Student: Which surface does this nanobody cover on its target, a tRNA/helicase-type OB-fold nucleic acid binding protein from Methanobacterium? Here are the sequences, numbered sequentially along each chain rather than by an antibody scheme.

Target: MVRRIQNNKNQGWEEVKDPEDSIWRPEAIGDEISGIYLCKETDVGIYHSNKYTLETDNGEVDVFGSAVLDKKFDDIPIGYEVKIIYQGEKPSKPPKKPFKLFQVFKRSVNPD

Starting nanobody: QVQLVQSGGGLVQAGGSLRLSCAASVRLSSILVMGWYRQAPGKQRELVADINKYDVAYYADSGKGRFTISRDNAKNTVYLQMNRLKPEDTAVYYCHAIFRSDGISYAWGQGTQVTVSS

In silico complex, binder last:
């Protein structure tokens, strides 16, 4: 289902969103995002993370990398459809933070 | 509806070069990803290279270091420069585009034969 932009109800006004509104932030196990993988940007922000950009039905969404996600994205071509499903956190011994787990699917956009 | 018209291809001796072209019926800025797949007899169609609207390219291992993809926005055309061709590069090459219309849509070019003789 393709959602229409809400600005039709706002008399032609469009909300200008902050860049952080385009970042996928999973909270519950089973939260998912899918879209066409457009690009990877390395060394992003103060944590020097990878950032993956997906084109979704609602526009571009960024996914920040991690040890788990970076490994899974290493072999995904640009232009593939990608689905990412949050699987929760795996505990670590303190003071190490828990790390997030993901399931990642890919498929080519080849209609054959 | 996006239409893709391919040109280039043909017969070349091993070690030679060819440049494939794919012209789109729309501006390249409205295409998310564009590139080439190839299919040899008895094999599945495989991605060779593609390039996104931000000029970020991806190369499959089969052509890495030998193939270069590029865009010419003024001509609405994407090029695949293939150097140091090998007989195993022999295939039909298909241009492919991913674009937004009412959702995500796809288009294929008509295909062009590349034959590399030993």
């Amino acid at each position: 289902m393709v959602r229409r932009i809400q600005n039709n109800k706002n008399q032609g006004w469009e909300e200008v969103k902050d860049p952080e509104d385009s970042i996928w932030r999973p909270e519950a196990i089973g939260d998912e995002i899918s879209g066409i993988y457009l690009c990877k940007e390395t060394d992003v922000g103060i944590y020097h993370s990878n950032k993956y950009t997906l084109e979704t039905d609602n526009g571009e969404v960024d996914v920040f990398g991690s040890a788990v996600l970076d490994k899974k994205f290493d072999d995904i071509p640009i232009g593939y459809e990608v689905k990412i499903i949050y699987q929760g956190e795996k505990p670590s011994k303190p003071p190490k933070k828990p790390f997030k787990l993901f399931q990642v699917f890919k498929r080519s956009v080849n209609p054959d | 509806q996006v239409q893709l018209v391919q040109s280039g291809g043909g017969l070349v001796q091993a070690g030679g070069s060819l440049r494939l072209s794919c012209a789109a019926s729309v501006r390249l800025s409205s295409i998310l990803v564009m590139g080439w797949y190839r299919q040899a007899p008895g094999k599945q169609r495989e991605l060779v290279a593609d390039i996104n609207k931000y000029d970020v390219a991806y190369y499959a291992d089969s052509g890495k270091g030998r193939f270069t993809i590029s865009r010419d926005n003024a001509k609405n055309t994407v090029y695949l420069q293939m150097n140091r061709l090998k007989p195993e590069d022999t295939a039909v090459y298909y241009c492919h585009a991913i674009f937004r219309s009412d959702g995500i849509s796809y288009a294929w070019g008509q295909g062009t034969q590349v034959t590399v003789s030993s």

Tutor: It covers strands and loops carrying a largely hydrophobic patch (target I36, L38, C39, P77, I78 and G79), an acidic area (E55, D57 and E60), and the stretch from S108 to D112. Every structure and outcome here is a model's prediction, not a measurement. Mutations are always in the binder, and each variant is compared with the incumbent, the best design so far.

Student: Take S30R/K53R. S30 in CDR1 has no steady target contact, and K53 in CDR2 forms a salt bridge with target E60. How does it fare?

Tutor: It ranks lower. R30 finds no lasting partner, R53 pairs with target E55 as well as E60, and binder Y106 gains target P111. The contacts don't explain the drop, but they show that added charge pairing need not improve a design.

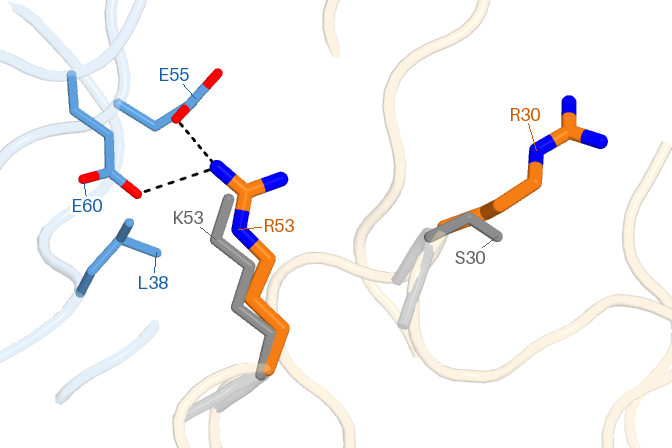
K53R and S30R are shown with target L38, E55 and E60, with old side chains gray, new ones orange and target residues blue. Each close-up shows one of several predicted models, with close polar atoms joined by dashes; some don't hold up in repeat predictions, and the text doesn't count them.

Student: What about Y54L/R100N? Y54 in CDR2 lies against target E60 and hydrogen bonds to it. R100 in CDR3 pairs with target E55 and hydrogen bonds to the T56 backbone.

Tutor: It is far inferior by the score, and the model cannot place it reliably. Leucine lacks the hydroxyl and asparagine the positive charge, so both probably weaken the predicted hold on the acidic area. Their effects can't be separated.

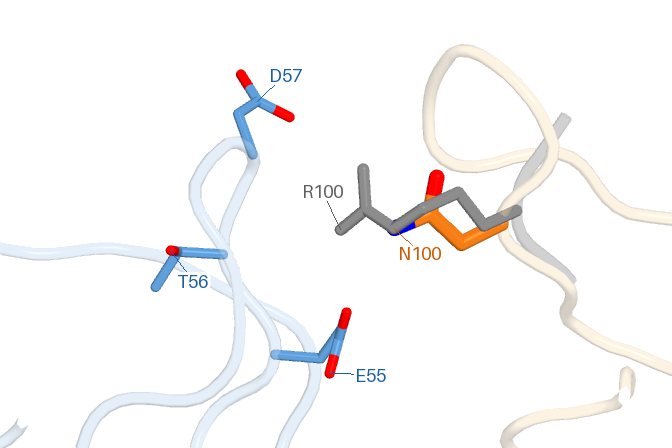
R100N is overlaid on the earlier design's pose, beside target E55, T56 and D57.

Student: And L32D? That CDR1 leucine rests against target E55.

Tutor: The variant ranks far lower, with no dependable binding arrangement. Aspartate removes a hydrophobic side chain and puts a negative charge beside a glutamate, so repulsion is a likely contributor.

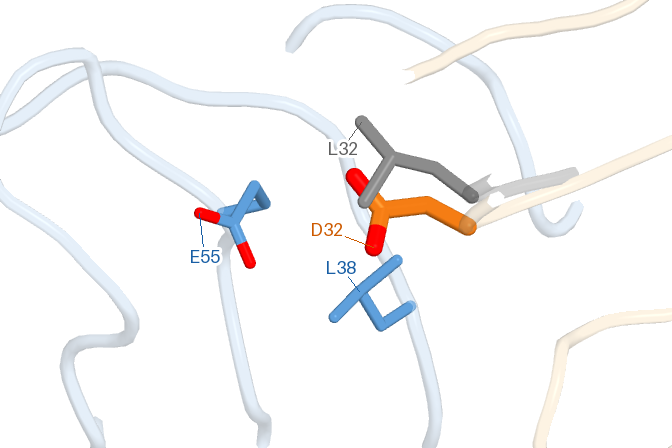
L32D is shown with target L38 and E55.

Student: In N52S/Y106V, the CDR2 asparagine hydrogen bonds to the backbone of target L38, and the CDR3 tyrosine touches target V109. What happens?

Tutor: It ranks far higher and becomes the incumbent. S52 keeps the hydrogen bond and also nestles against L38, while V106 still meets V109. Binder L32 and Y54 now reach L38, and binder Y37 hydrogen bonds to target S108, although binder H96 loses V109 and D50 loosens from target I78. Smaller side chains may allow closer seating around L38, but neither mutation can be credited alone.

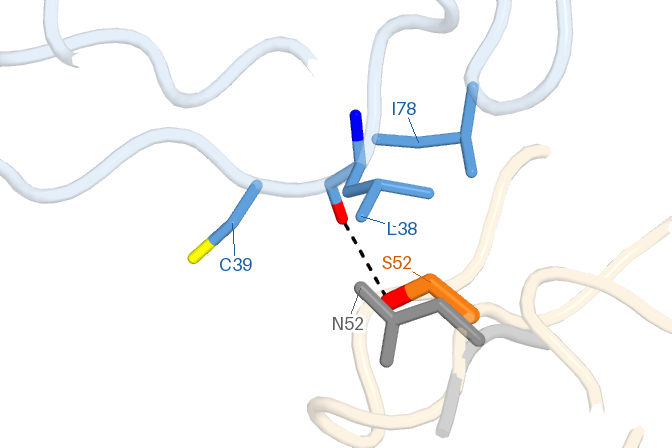
N52S is shown with target L38, C39 and I78.

Student: Binder L32 now touches target L38 and E55. What does L32F do?

Tutor: It is much inferior by the score, and its placement is uncertain. Phenylalanine is hydrophobic too, so the problem is probably fitting a broad, rigid ring among these neighbors.

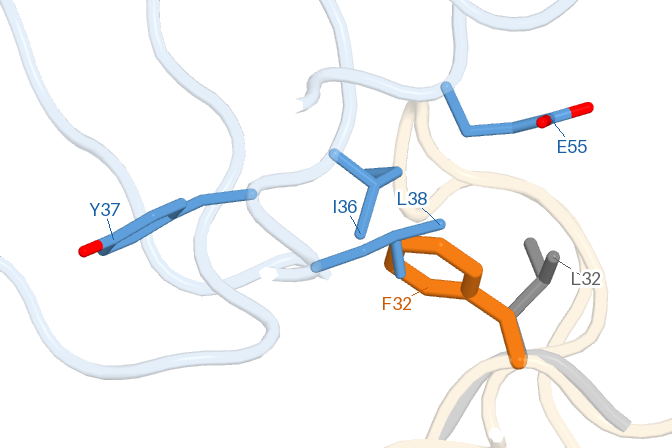
L32F is overlaid on the earlier design's pose, with target I36, Y37, L38 and E55.

Student: How about Y58R, at the CDR2 tyrosine lying on target P77 and I78?

Tutor: That ranks lower. R58 touches the same residues and binder R100 gains packing against target D57. However, binder V33 loses target G79, framework L47 loses P77, and binder Y37 loses its hydrogen bond. A long, charged side chain may sit awkwardly on this hydrophobic patch.

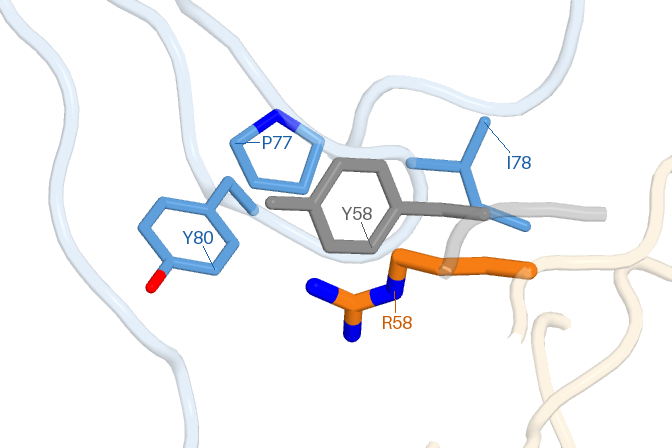
Y58R is shown with target P77, I78 and Y80.

Student: Consider Y54H/I98D. Y54 covers target L38, C39 and E60, hydrogen bonding to the last, and I98 in CDR3 contacts target G79 and V109.

Tutor: The pair ranks far lower and yields no trustworthy complex. Burying aspartate against a nonpolar surface is probably costly, and histidine has less reach than tyrosine. Either could be responsible.

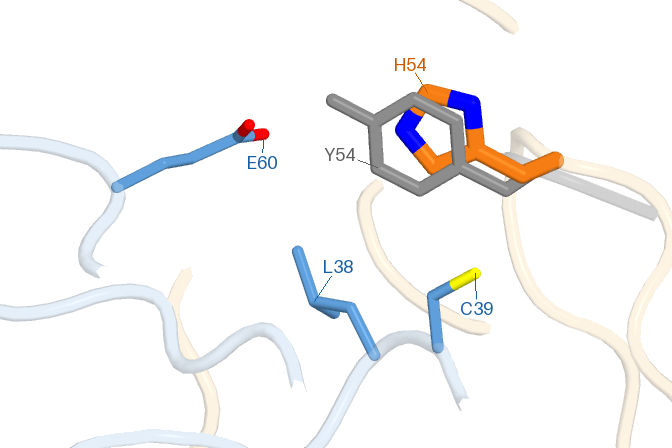
Y54H is overlaid on the earlier design's pose, with target L38, C39 and E60.

Student: What follows from I104G, where the CDR3 isoleucine leans on target I36?

Tutor: It is inferior by the score. G104 makes no stable contact. Binder R100 loses its salt bridges to target E55 and D57 and its hydrogen bond to T56, while binder S101 moves in on E55 and T56. This suggests that the isoleucine both covers I36 and helps hold the loop in shape.

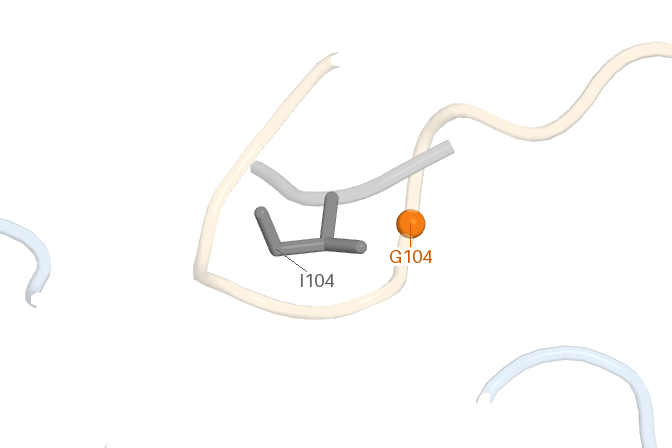
I104G is shown with the old binder overlaid on the new pose, and no target residue is near enough to draw.

Student: Then there is D50L/V56I, both in CDR2. D50 only grazes target I78 and G79, and V56 sits against target C39 and I78.

Tutor: The variant ranks much lower. L50 still just brushes its neighbors, I56 keeps the valine's partners, and binder Y37 loses its hydrogen bond to target S108. Such modest contact changes don't account for so large a fall.

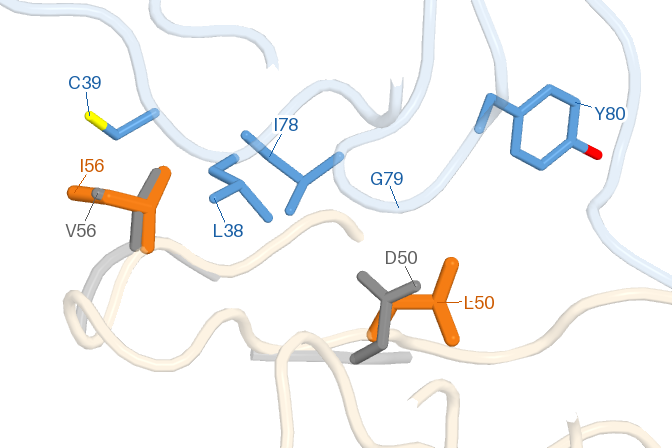
V56I and D50L are shown with target L38, C39, I78, G79 and Y80.

Student: What if Y58S replaces the tyrosine on target P77 and I78?

Tutor: It ranks about level, and the incumbent stays. Serine touches both residues and adds a hydrogen bond to the I78 backbone, which may offset the lost ring.

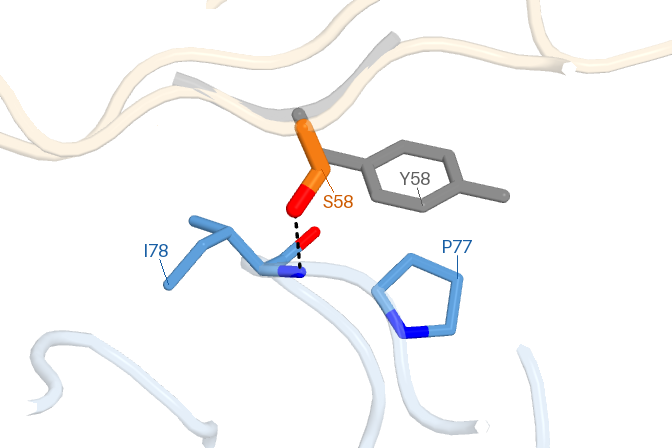
Y58S is shown with target P77 and I78.

Student: And Y54W/I104L? The tyrosine spans target L38, C39 and E60, and the isoleucine meets target I36.

Tutor: By the score it is far inferior. Yet W54 keeps the same partners, including the hydrogen bond to E60, and L104 still reaches I36. The contacts offer no explanation, and matching partners evidently does not guarantee a matching outcome.

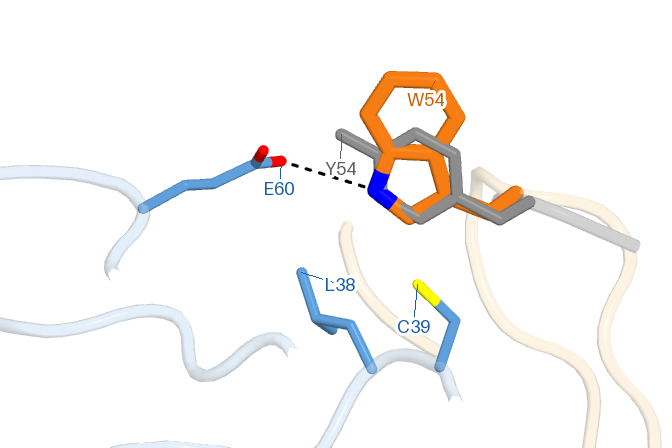
Y54W is shown with target L38, C39 and E60.

Student: In V33I/R100D, the CDR1 valine touches target G79, and the arginine pairs with target E55 and D57 and bonds to the T56 backbone. How does it compare?

Tutor: It ranks far lower, without a reliable docking position. Reversing the charge beside those carboxylates is the natural suspect, though V33I may contribute.

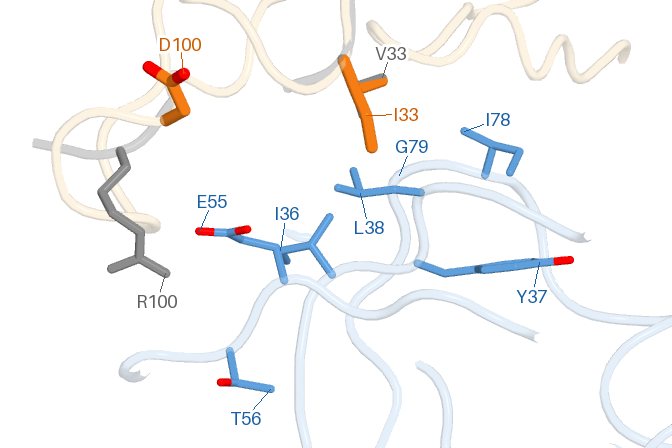
R100D and V33I are overlaid on the earlier design's pose, with target residues including E55, T56, I78 and G79.

Student: How does Y58W do, at the tyrosine over target P77 and I78?

Tutor: It is superior by the score and takes over as incumbent. W58 rests on the same residues, and binder D50 regains its packing against I78. The broader ring probably covers the proline and isoleucine more fully. As the only mutation, it gets the credit.

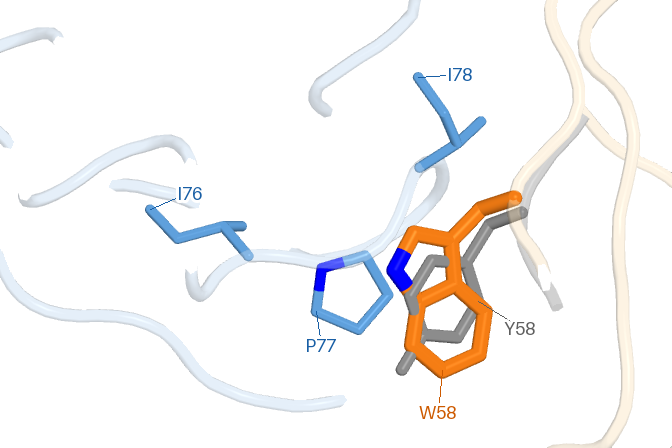
Y58W is shown with target I76, P77 and I78.

Student: Take S52T/V56A. S52 touches target L38 and hydrogen bonds to its backbone, while V56 contacts target C39 and I78.

Tutor: This ranks lower. T52 retains the serine's contacts and adds I78, and A56 keeps the valine's partners. But binder L32 loses L38, V33 loses I78, and L47 loses target P77. Threonine's extra methyl might disturb the seating, although the two mutations aren't separated.

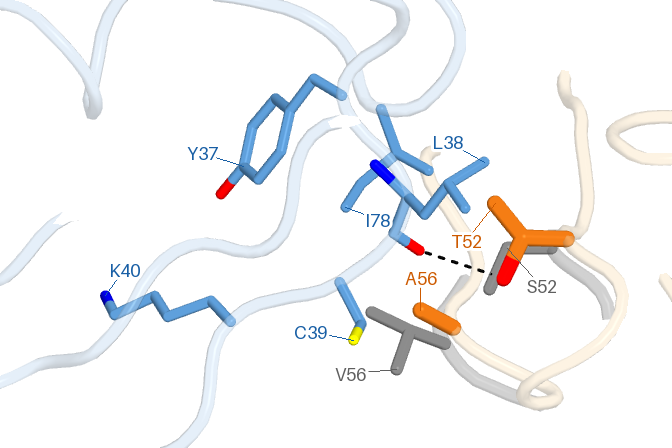
V56A and S52T are shown with target L38, C39, K40 and I78.

Student: What about D50E/V56F? D50 touches target I78, and V56 touches both I78 and target C39.

Tutor: The score is essentially unchanged, so the incumbent remains. E50 stays on I78, and F56 extends to target K40, while binder L32 loses target L38 and V33 loses I78. Gains and losses may cancel. Position 56 evidently has room for a ring, at least alongside E50.

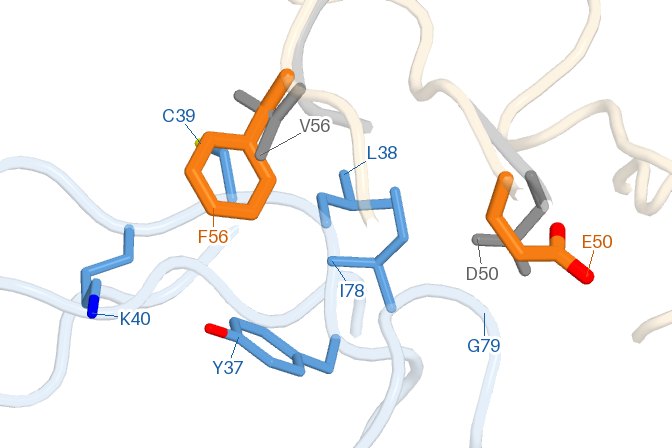
V56F and D50E are shown with target C39, K40, I78 and G79.

Student: And V56A/A57T/D102G? V56 lies against target C39 and I78, while binder A57 in CDR2 and D102 in CDR3 have no persistent target contacts.

Tutor: It ranks higher, and all three mutations pass into the new incumbent. A56 keeps its partners, T57 skims I78, G102 stays clear, and binder R100 adds packing against target E55. Removing an aspartate from the loop facing the acidic area may help, as may glycine's flexibility. V56A has now appeared in both a lower and a higher ranking variant, so its own effect is unknown.

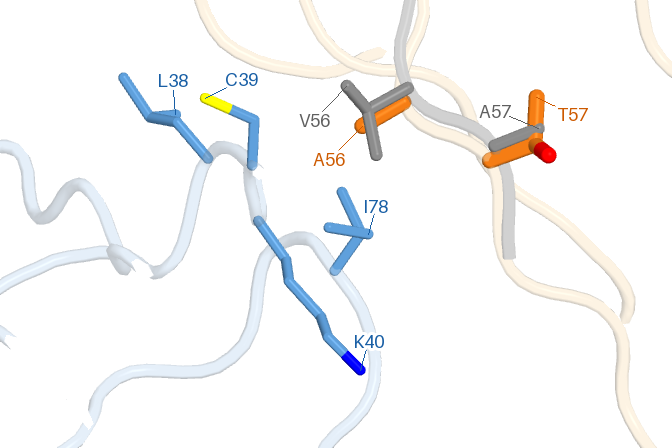
V56A and A57T are shown with target L38, C39, K40 and I78.

Student: Consider S52W/W58H. The serine touches target L38 and bonds to its backbone, and the tryptophan covers target P77 and I78.

Tutor: It is far inferior by the score, and the nanobody shifts position. W52 spreads over target I36, L38, I78 and G79 but loses the hydrogen bond. H58 bonds to the I78 backbone and leaves P77. Binder Y37 and V106 gain target P111, whereas binder L32 loses L38 and V33 loses I78 and G79. The bulk at 52 plausibly displaces CDR1, though H58 may share the blame.

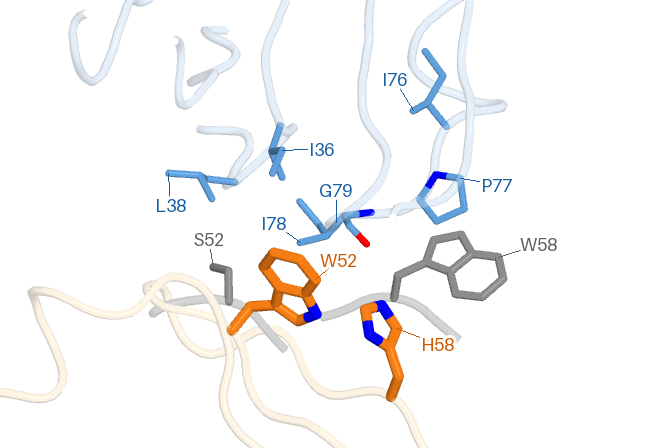
S52W and W58H are shown with target I36, L38, P77, I78 and G79.

Student: What happens with L32F/V33I? L32 contacts target L38 and E55, and V33 contacts target I78 and G79.

Tutor: It ranks lower. F32 keeps only E55, while I33 adds L38 to the valine's partners. Binder Y37 gains hydrogen bonds to target S108 and N110, but binder D50 loses I78, I98 loses G79, and R100 loses its packing on E55. Phenylalanine can be accommodated in this setting, but it again seems to fit less well than leucine.

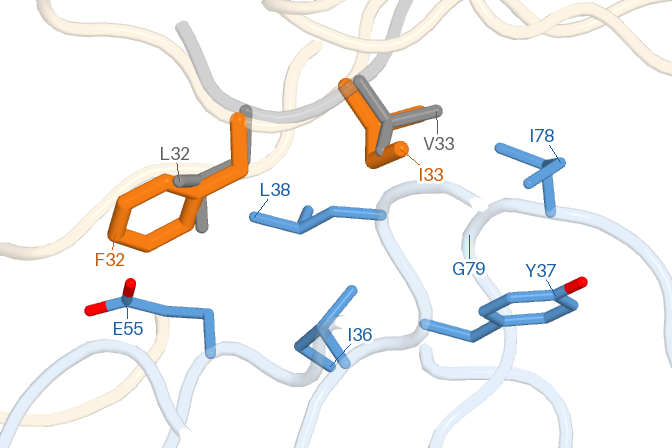
V33I and L32F are shown with target L38, E55, I78 and G79.

Student: And L32F/S52Y/R100K? L32 meets target L38 and E55, S52 bonds to the L38 backbone, and R100 engages target E55, T56 and D57.

Tutor: The variant ranks far lower, and the model settles on no convincing arrangement. The new rings probably crowd L38. Lysine keeps the charge but lacks arginine's broad hydrogen bonding group, though its own effect can't be isolated.

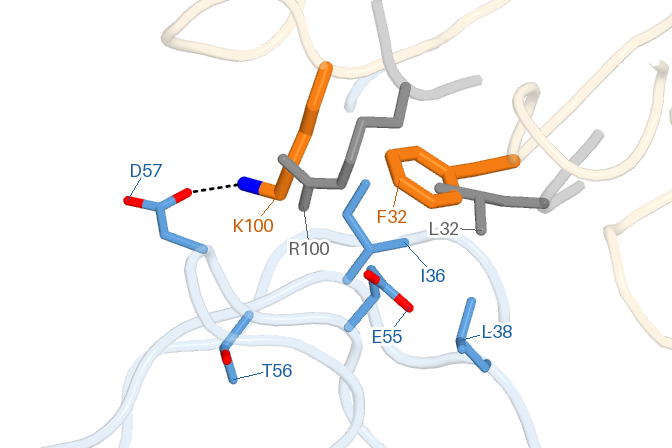
R100K and L32F are overlaid on the earlier design's pose, with target L38, E55, T56 and D57.

Student: Which design is best overall?

Tutor: The one carrying N52S/V56A/A57T/Y58W/D102G/Y106V. It ranks far higher than the start, and its interface is predicted with confidence.

Final nanobody: QVQLVQSGGGLVQAGGSLRLSCAASVRLSSILVMGWYRQAPGKQRELVADISKYDATWYADSGKGRFTISRDNAKNTVYLQMNRLKPEDTAVYYCHAIFRSGGISVAWGQGTQVTVSS

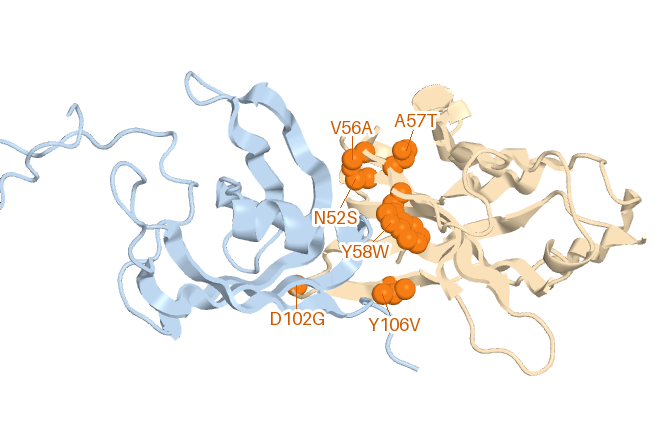
The whole final complex has the target in pale blue, the binder in pale orange, and side chains that differ from the start as orange spheres.

Student: So what does this target want from a binder?

Tutor: The predictions favor close, mostly nonpolar coverage of the hydrophobic patch. Around target L38, that means leucine at binder 32 and a small hydrogen bonding residue, serine, at 52. Over target P77 and I78, tryptophan does best at 58, with serine about equal to tyrosine. Binder V33, I98, I104 and V106 supply aliphatic contacts to target I78, G79, I36 and V109, while 56 appears to accept several sizes.

For the acidic area, the favored design keeps binder K53 and Y54 on target E60, and R100 on E55, T56 and D57. Every replacement of Y54 or R100 accompanies a large drop, though always alongside other mutations. In the framework, binder R45 pairs with target D112, L47 meets P77, and W108 meets N110, all untested by mutation.

The predictions argue against aspartate or phenylalanine at binder 32, arginine at 58 and glycine at 104. Less directly, they discourage large rings at 52, acids at 98 or 100, and replacing the acid at 50 with leucine. Above all, they favor side chains that leave their neighbors well seated, since a new contact at one position often comes with losses elsewhere.